# Design review: a minibinder against the bacterial ferric uptake regulation protein

Target, the ferric uptake regulation protein: MKSFKKMLVDKGISPSMQRIKILEYLSKNRIHPTADDVYRALVKEIPTLSKTTVYNTLKAFTNKGILTALSVFENEVRYEYEQQPHIHFKCLKCGRIYDINEKYDYLNDKYIAGHKVIEHHVNLKGICKNCLEKEKEDE

Starting minibinder, 63 residues: GIKRYEPELTIEPDDPNDPDRYNVEIDIWLYYDDDDDPDELISFVFVARKSELPLVRFLFSLL

Predicted structure:
């Protein structure tokens, strides 16, 4: 509670209980939730919470660099707190998004083709190992 | 004992399809000592109509 208040003030966001609870939820639940997932979880604690408050708060947190919005794979946006591994894998069979902590040499390059790189994001699509094992069992 | 308190008022639209509805949050940060770190937070969250906001702001000004 106290540390999140200070973080929001330092980032220029007026701290409110609802905003702090949203941030707490994302910090404790590293499941790549959508805005609707966050709403459904928190409305149980805060019955007057609106979807509008959740969406606007997540947008403000993303704009200030507190969250990263993950929108490459879907029509829906997913959020994560703090910098996560730059590699995300989506399984096309089960739909799960996995964090892959493997390092690629290209992700450490400060310059690529003469361009200065500030930020790297790698997004992969395929069949996850659990689904591959399930396919082998069906043989 | 409470040494000081810091009230905050947050008013935001509640529903984009109903511009008369506002989400109102009143937060009271409680300090039991003289440092800058608050000790407790008391919060009230409710929905108000646009016509009720002047009353909300007036009541808040009394804190």
């Amino acid at each position: 509670m106290k540390s999140f208040k200070k973080m929001l003030v330092d980032k220029g966001i007026s701290p409110s209980m609802q905003r702090i609870k949203i941030l707490e939820y994302l910090s404790k639940n590293r499941i790549h939730p959508t805005a609707d997932d966050v709403y459904r979880a928190l409305v149980k604690e805060i019955p007057t919470l609106s979807k509008t408050t959740v969406y606007n708060t997540l947008k403000a947190f993303t704009n200030k660099g507190i969250l990263t919005a993950l929108s490459v794979f879907e029509n829906e946006v997913r959020y994560e707190y703090e910098q996560q591994p730059h590699i995300h894998f989506k399984c096309l069979k089960c739909g799960r998004i996995y964090d892959i902590n493997e390092k690629y040499d290209y992700l450490n390059d400060k310059y690529i083709a003469g361009h200065k790189v500030i930020e790297h994001h790698v997004n992969l699509k395929g069949i996850c190992k659990n689904c591959l094992e399930k396919e082998k069992e069906d043989e | 004992g409470i040494k000081r308190y810091e009230p905050e008022l947050t008013i935001e639209p509640d529903d984009p399809n109903d511009p008369d509805r506002y989400n109102v949050e009143i937060d009271i940060w409680l300090y039991y000592d003289d440092d800058d770190d608050p000790d407790e937070l008391i919060s009230f969250v409710f929905v108000a109509r646009k016509s009720e906001l002047p009353l909300v702001r007036f009541l808040f000004s009394l804190l």

The site on the target includes an N-terminal helix carrying Lys2, Lys5 and Val9, a central stretch from Ser14 to Ile20, and a loop and helix from Thr48 to Asn56. The binder meets it with three strands and neighboring loops.

At the start, binder Glu25 hydrogen bonds to target Ser16 and Gln18 and to the backbone of Met17 and Gln18. Binder Leu41 and Ser43 lie against target Met17, binder Trp29 rests on target Lys5 and Ile20, and binder Glu12 forms a salt bridge with target Arg19.

All structures and effects described here come from computational prediction, not measurement. Each variant makes its replacements in the working design, the best binder so far, and is judged against it.

## The loop facing Thr52 and the central strand

The D14H, D15N and F46M variant shows a large predicted loss in binding. Binder Asp14 originally makes backbone hydrogen bonds to target Ser50 and Thr52, while the other two residues only graze the target. The variant cannot be placed reliably, so the cause stays open.

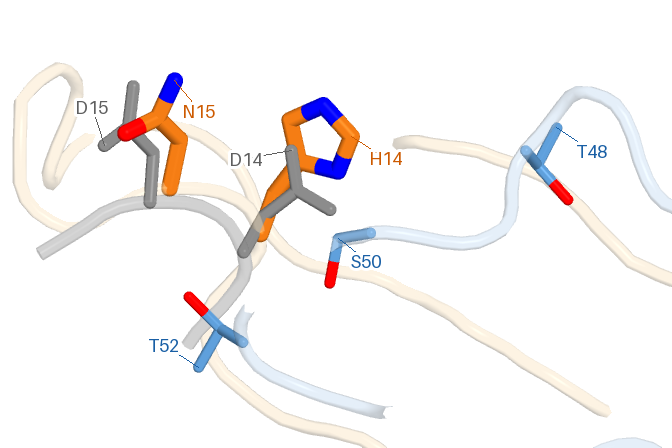
D14H and D15N are shown near target Thr48, Ser50 and Thr52, with old side chains gray, new ones orange and target residues blue. Throughout, dashed lines are the polar contacts of just the one model drawn; some don't hold up in repeat predictions, and the text doesn't count them.

Per the model, N23H, S43Y and V45H probably lower affinity. Binder Asn23 hydrogen bonds to target Gln18 and the Thr48 backbone, while binder Ser43 and Val45 cover target Met17, Gln18 and Thr48. Three rings may crowd this surface, though there is no trustworthy structure to check.

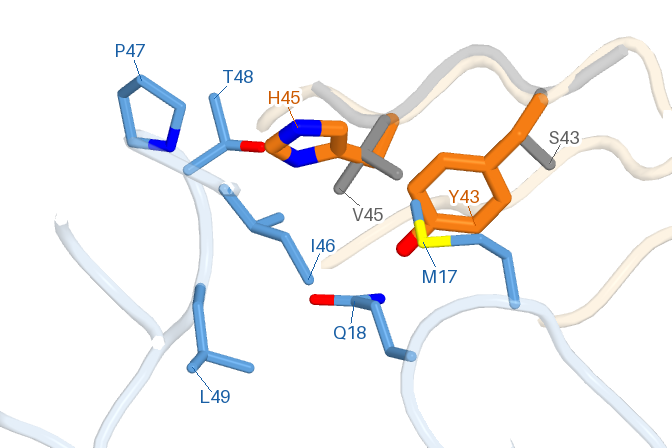
S43Y and V45H are overlaid on the earlier pose, beside target Met17, Gln18 and Thr48.

Carrying D14Q and P16Q, the binder is expected to attach much less firmly. Binder Asp14 is again replaced, along with Pro16, which lightly touches target Thr52. Both may help shape the loop, but the new arrangement is too uncertain to confirm that.

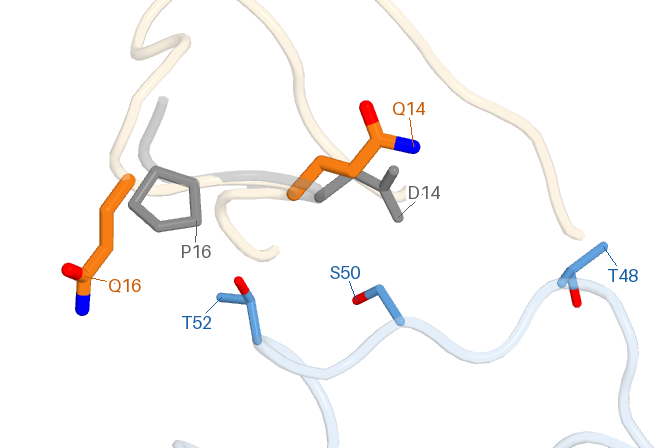
D14Q and P16Q appear with target Thr48, Ser50 and Thr52.

When E6Y, E25H and W29Y are modeled, the complex is strongly destabilized. No dependable binding geometry emerges. Histidine is unlikely to reproduce the hydrogen bond network of binder Glu25, although shrinking binder Trp29 or altering Glu6, both near target Lys5, could also contribute.

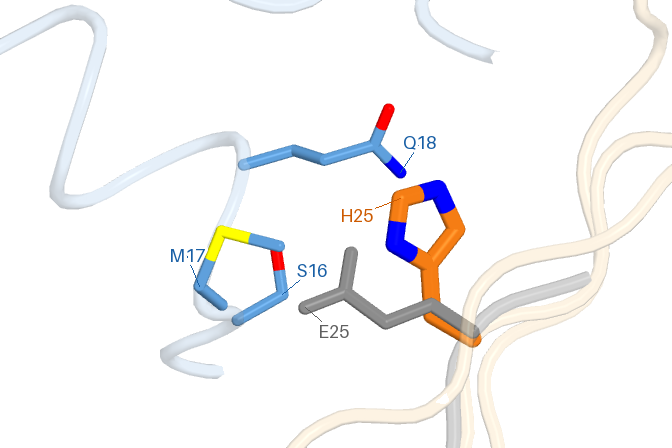
E25H is superimposed on the earlier pose at target Ser16, Met17 and Gln18.

For this binder, E12D and N23Q are predicted to hinder binding. Both keep their functional groups, but one shortens the reach toward target Arg19 and the other lengthens it toward target Gln18 and Thr48. Their new contacts are uncertain, and the starting sequence remains the working design.

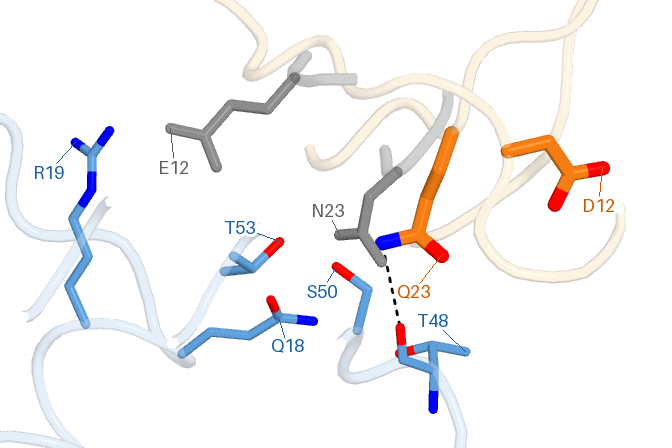
N23Q and E12D are drawn among target Gln18, Arg19, Thr48, Ser50 and Thr53.

## The flanks at target Pro15 and Tyr55

For E8Y with D37E, the computed result is a gain in binding over the working design. Binder Glu8 only brushes target Ser14, whereas Tyr8 lies against Ser14 and Pro15. Binder residue 37 stays marginal to target Lys2, so the added ring is the likelier cause. Nearby, binder Trp29 gains packing and a hydrogen bond at target Pro15, and binder Tyr31 bonds to target Lys5. Both replacements are kept.

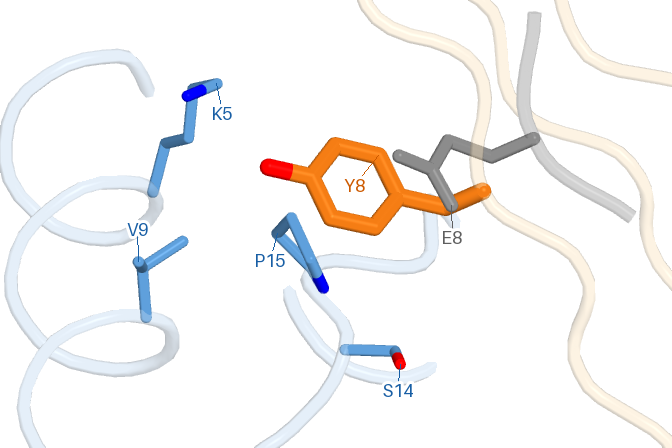
E8Y is shown with target Lys5, Val9, Ser14 and Pro15.

The model suggests that E12D, P13L and P16F boost affinity. Binder Phe16 covers target Thr52, Tyr55 and Asn56 and makes a backbone hydrogen bond to Thr52. Exchanging proline for phenylalanine supplies both a broad ring and a backbone NH, which plausibly explains the gain. Binder Asp12 keeps the salt bridge to target Arg19, and binder Leu13 makes little contact. All three carry forward.

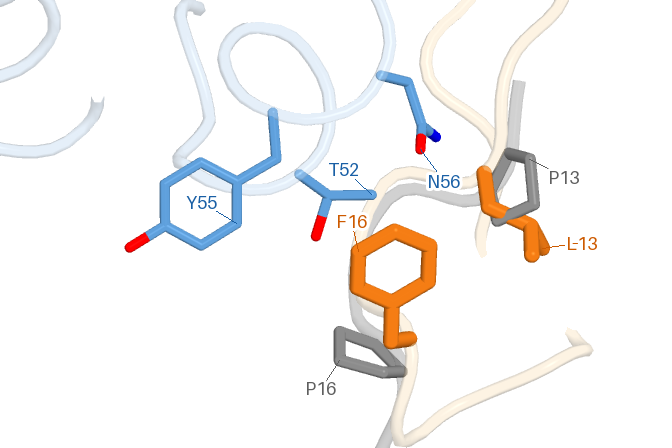
P16F and P13L are seen beside target Thr52, Tyr55 and Asn56.

## The polar contacts around target Gln18 and Ser50

With L9M, D14P, D39E and L41M, the binder is predicted to hold the target far less firmly. Binder Pro14 lacks the backbone hydrogen bonds to target Ser50 and Thr52, and binder Phe16 and Asn23 lose their hydrogen bonds too. The other replacements leave their own contacts much the same, which suggests that proline distorts the loop.

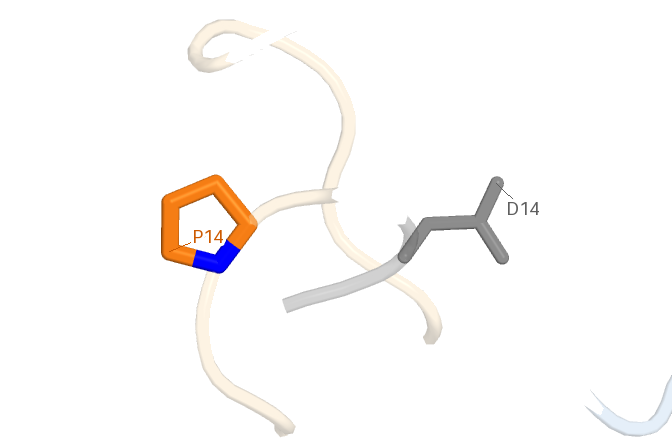
D14P is shown with the old binder laid onto the new pose.

Modeling Y8N, N23K and P38E gives a much less stable complex. Binder Asn8 adds a hydrogen bond to target Ser14, and binder Lys23 adds bonds to target Ser50 and Thr53. However, binder Glu38 gives up proline's contacts with target Lys2 and Lys5, and binder Glu25 disengages from target Gln18. The new bonds apparently do not compensate.

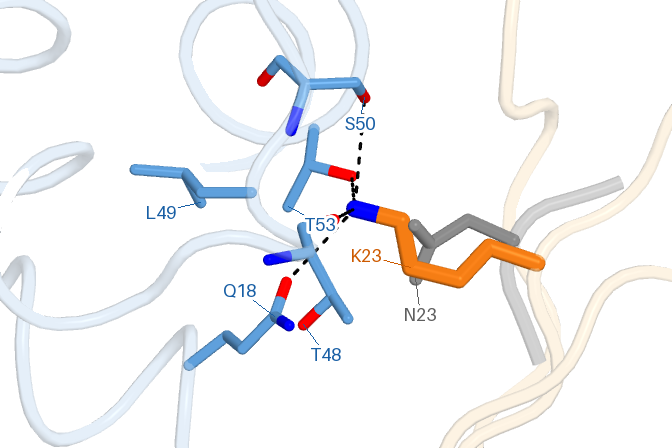
N23K appears among target Gln18, Thr48, Ser50 and Thr53.

With T10V and W29F, the predicted grip is much worse. Binder Val10 lies against target Arg19 but lacks threonine's hydrogen bond to target Ser14. Binder Phe29 preserves the packing on target Lys5, Pro15 and Ile20 but has no indole NH to offer the Pro15 backbone. Binder Asp14 and Pro38 also lose backbone bonds, so the cost may be spread across the interface.

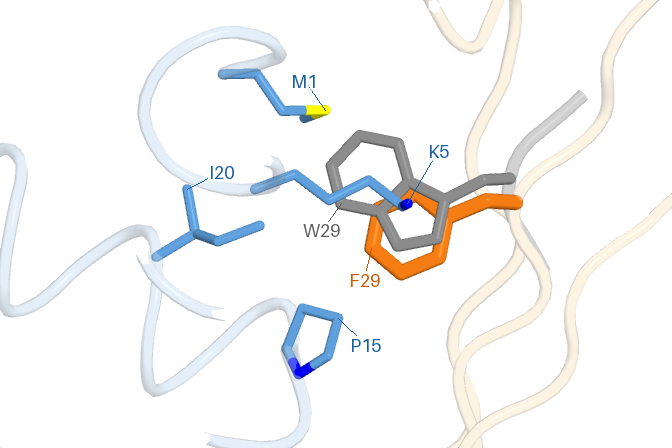
W29F is drawn with target Met1, Lys5, Pro15 and Ile20.

D15T, N23L and D39E are expected to hinder binding severely. Binder Leu23 cannot make asparagine's hydrogen bonds to target Gln18 and Thr48, and binder Glu25 also loses its bonds to Gln18. Because binder residues 15 and 39 hardly engage the target, a nonpolar side chain at 23 is the main suspect.

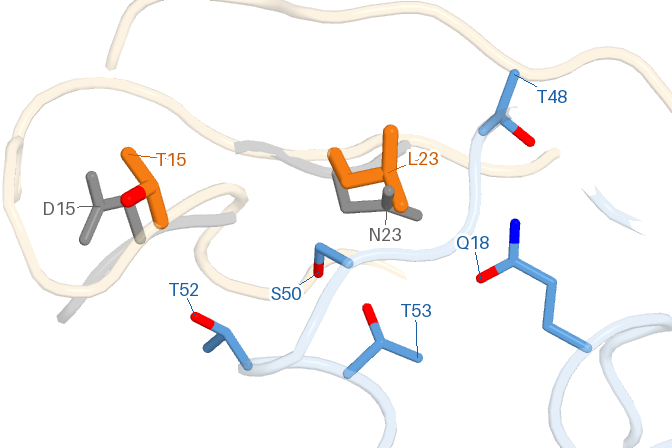
N23L and D15T are shown near target Gln18, Thr48, Ser50, Thr52 and Thr53.

The F16M, N23Q and L41Y variant gives a computed loss in binding relative to the working design. Binder Met16 keeps target Thr52 and Tyr55 but no longer covers Asn56. Binder Gln23 and Tyr41 retain their predecessors' contacts, while binder Glu25 loses part of its hold on target Met17 and Gln18. Either loss could matter.

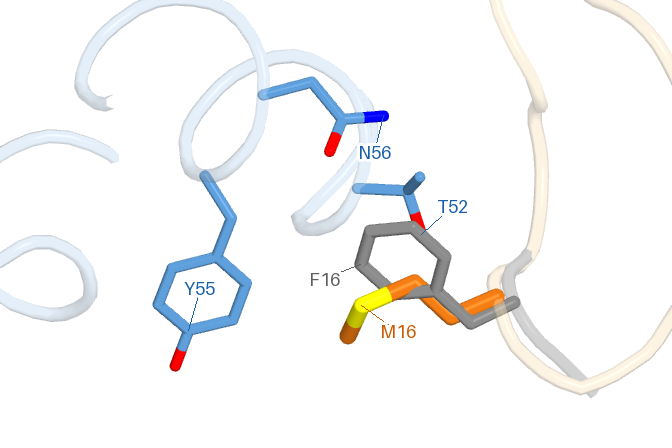
F16M is seen against target Thr52, Tyr55 and Asn56.

According to the model, D14S and Y31E probably lower affinity sharply. Binder Ser14 keeps the backbone bond to target Thr52 but not to Ser50. Binder Glu31 loses tyrosine's bond to target Lys5 despite its complementary charge, perhaps for lack of reach. Binder Asn23 also switches from target Gln18 and Thr48 to Ser50 and Thr53. The working design is still the one that introduced Phe16.

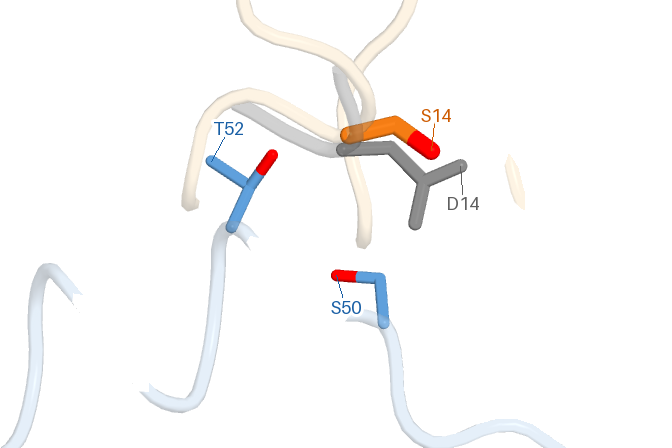
D14S appears beside target Ser50 and Thr52.

## The strands over target Ser14 to Arg19

Carrying T10V, Y22W and D27T, the binder is predicted to attach more firmly. Binder Val10 again trades target Ser14 and Ser16 for Arg19, binder Thr27 keeps aspartate's contacts with target Ser16 and the Met17 backbone, and binder residue 22 has no lasting contact before or after. Binder Tyr8 regains target Ser14 and binder Glu25 its bond to target Ser16, but the salt bridge from binder Asp12 is among the contacts lost. These exchanges do not clearly explain the gain. All three replacements are kept, so Val10 is acceptable in this setting.

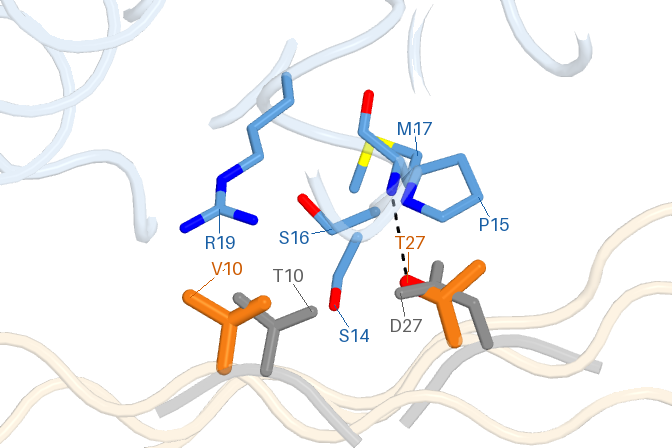
D27T and T10V are drawn with target Ser14, Pro15, Ser16, Met17 and Arg19.

When Y8L, V10D, T27Y and S43V are modeled, the complex is greatly destabilized. The binder loses its ring at position 8 over target Pro15, takes on a charge beside target Arg19, and gains bulk near target Ser16 and Met17. Crowding by binder Tyr27 is plausible, but no reliable placement supports a single explanation.

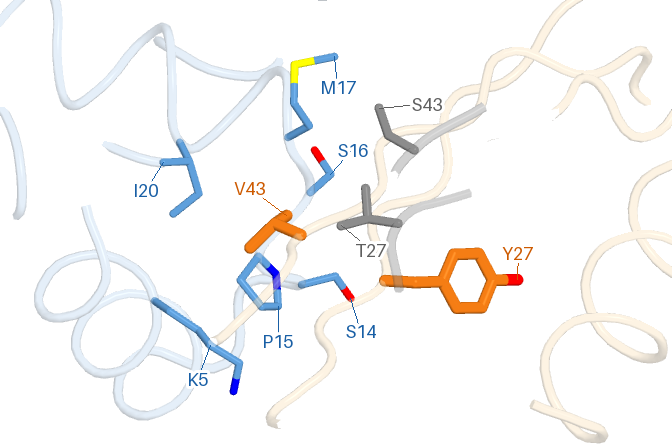
T27Y and S43V are overlaid on the earlier pose near target Pro15, Ser16, Met17 and Ile20.

With Y8W, N23Q, W29F and A48V, the binder is expected to grip the target better. The larger ring of binder Trp8 reaches target Val9 as well as Ser14 and Pro15. Binder Gln23 adds hydrogen bonds to target Gln18 and Thr53 while keeping the one to the Thr48 backbone. Binder Phe29 retains tryptophan's packing without its hydrogen bond, and binder Val48 makes no persistent contact.

All four enter the working design. It now contains both T10V and W29F, and both E12D and N23Q, pairs that each lower predicted binding in an earlier background. Their effects therefore seem to depend on the surrounding sequence.

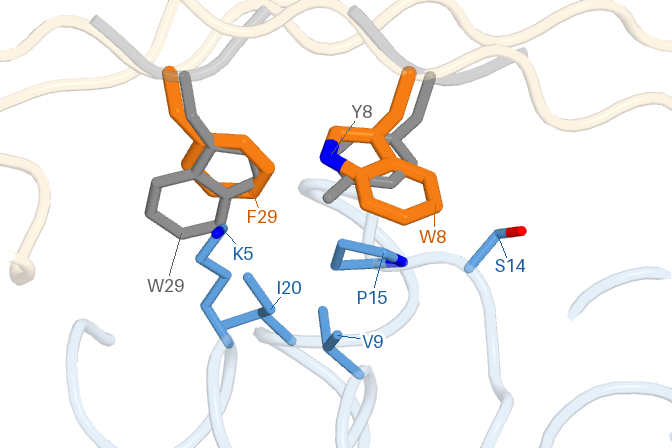
W29F and Y8W are shown with target Lys5, Val9, Ser14, Pro15 and Ile20.

V10H and F29N are predicted to hinder binding greatly. They replace the binder's nonpolar contacts on target Arg19 and on target Lys5, Pro15 and Ile20 with more polar groups. Losing the ring at binder position 29 is a reasonable suspect, though the variant's position on the target is unresolved.

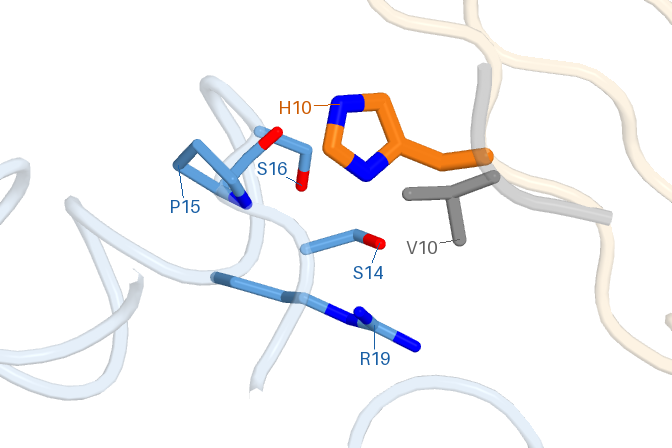
V10H is laid onto the earlier pose beside target Ser14, Pro15, Ser16 and Arg19.

For E6Q, V10E and V45Q, the computed result is a large loss in binding. Binder Glu10 gains a salt bridge to target Arg19, and binder Gln45 a hydrogen bond to target Thr48. Meanwhile, the salt bridge from binder residue 6 to target Lys5 becomes a hydrogen bond, and binder Phe16, Gln23 and Glu25 lose interactions with target Asn56, Thr53 and Gln18, respectively. The new polar pairs may come at the expense of the overall fit.

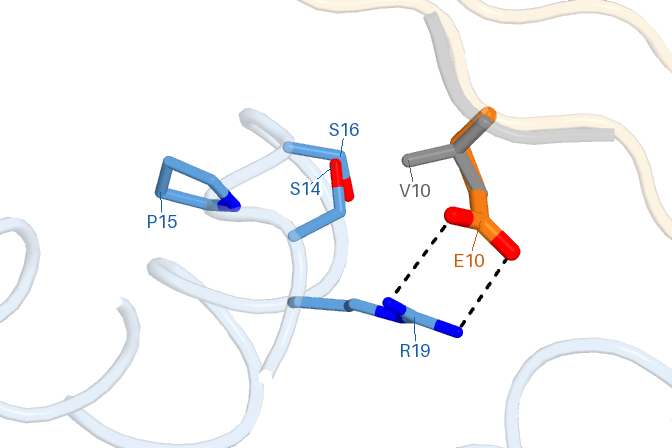
V10E appears with target Ser14, Pro15, Ser16 and Arg19.

Per the model, W8V, F16T and T27M probably reduce affinity by a wide margin. The binder loses rings on both flanks, along with the threonine that bonds to the backbone of target Met17. Small branched residues presumably cannot cover the same surfaces, but no credible complex is available to separate the effects.

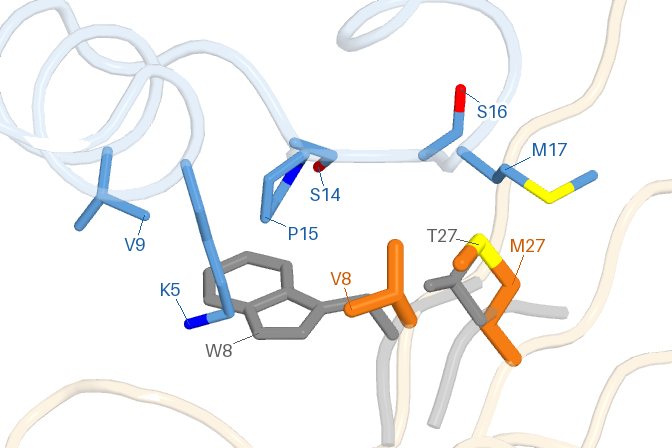
W8V and T27M are superimposed on the earlier pose near target Val9, Ser14, Pro15, Ser16 and Met17.

## The interface as a whole

The best design is the variant that adds Y8W, N23Q, W29F and A48V, and its predicted binding is far better than that of the start, with a confidently modeled interface. Overall it carries E8W, T10V, E12D, P13L, P16F, Y22W, N23Q, D27T, W29F, D37E and A48V.

Final sequence: GIKRYEPWLVIDLDDFNDPDRWQVEITIFLYYDDDDEPDELISFVFVVRKSELPLVRFLFSLL

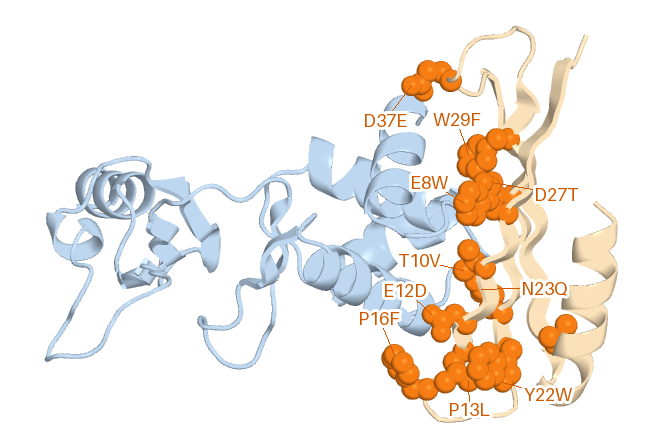
The final complex is shown with the target pale blue, the binder pale orange and side chains that differ from the start as orange spheres.

The predictions favor a polar center flanked by aromatic rings. At the center, binder Glu25 bonds to target Ser16, Met17 and Gln18, supported by a compact hydrogen bonding residue at binder position 27 and an amide at 23. On the flanks, the favored binder residues are tryptophan or tyrosine at 8 over target Ser14 and Pro15, phenylalanine or tryptophan at 29 over target Lys5 and Ile20, and phenylalanine at 16 over target Thr52, Tyr55 and Asn56.

Around these, the best design keeps binder Asp14 in the loop at target Thr52, and binder Glu6, Tyr31 and Pro38 around target Lys5. Binder Leu41 and Ser43 meet target Met17, while binder Val10 and Val45 rest on target Arg19 and Thr48, respectively.

Since every variant combines replacements, preferences at single positions remain inferences. With that limit, the predictions argue against replacing binder Asp14, removing the flanking rings, enlarging residue 27 or making residue 23 nonpolar. They also disfavor new polar contacts that come at the cost of the bonds between binder Glu25 and target Gln18.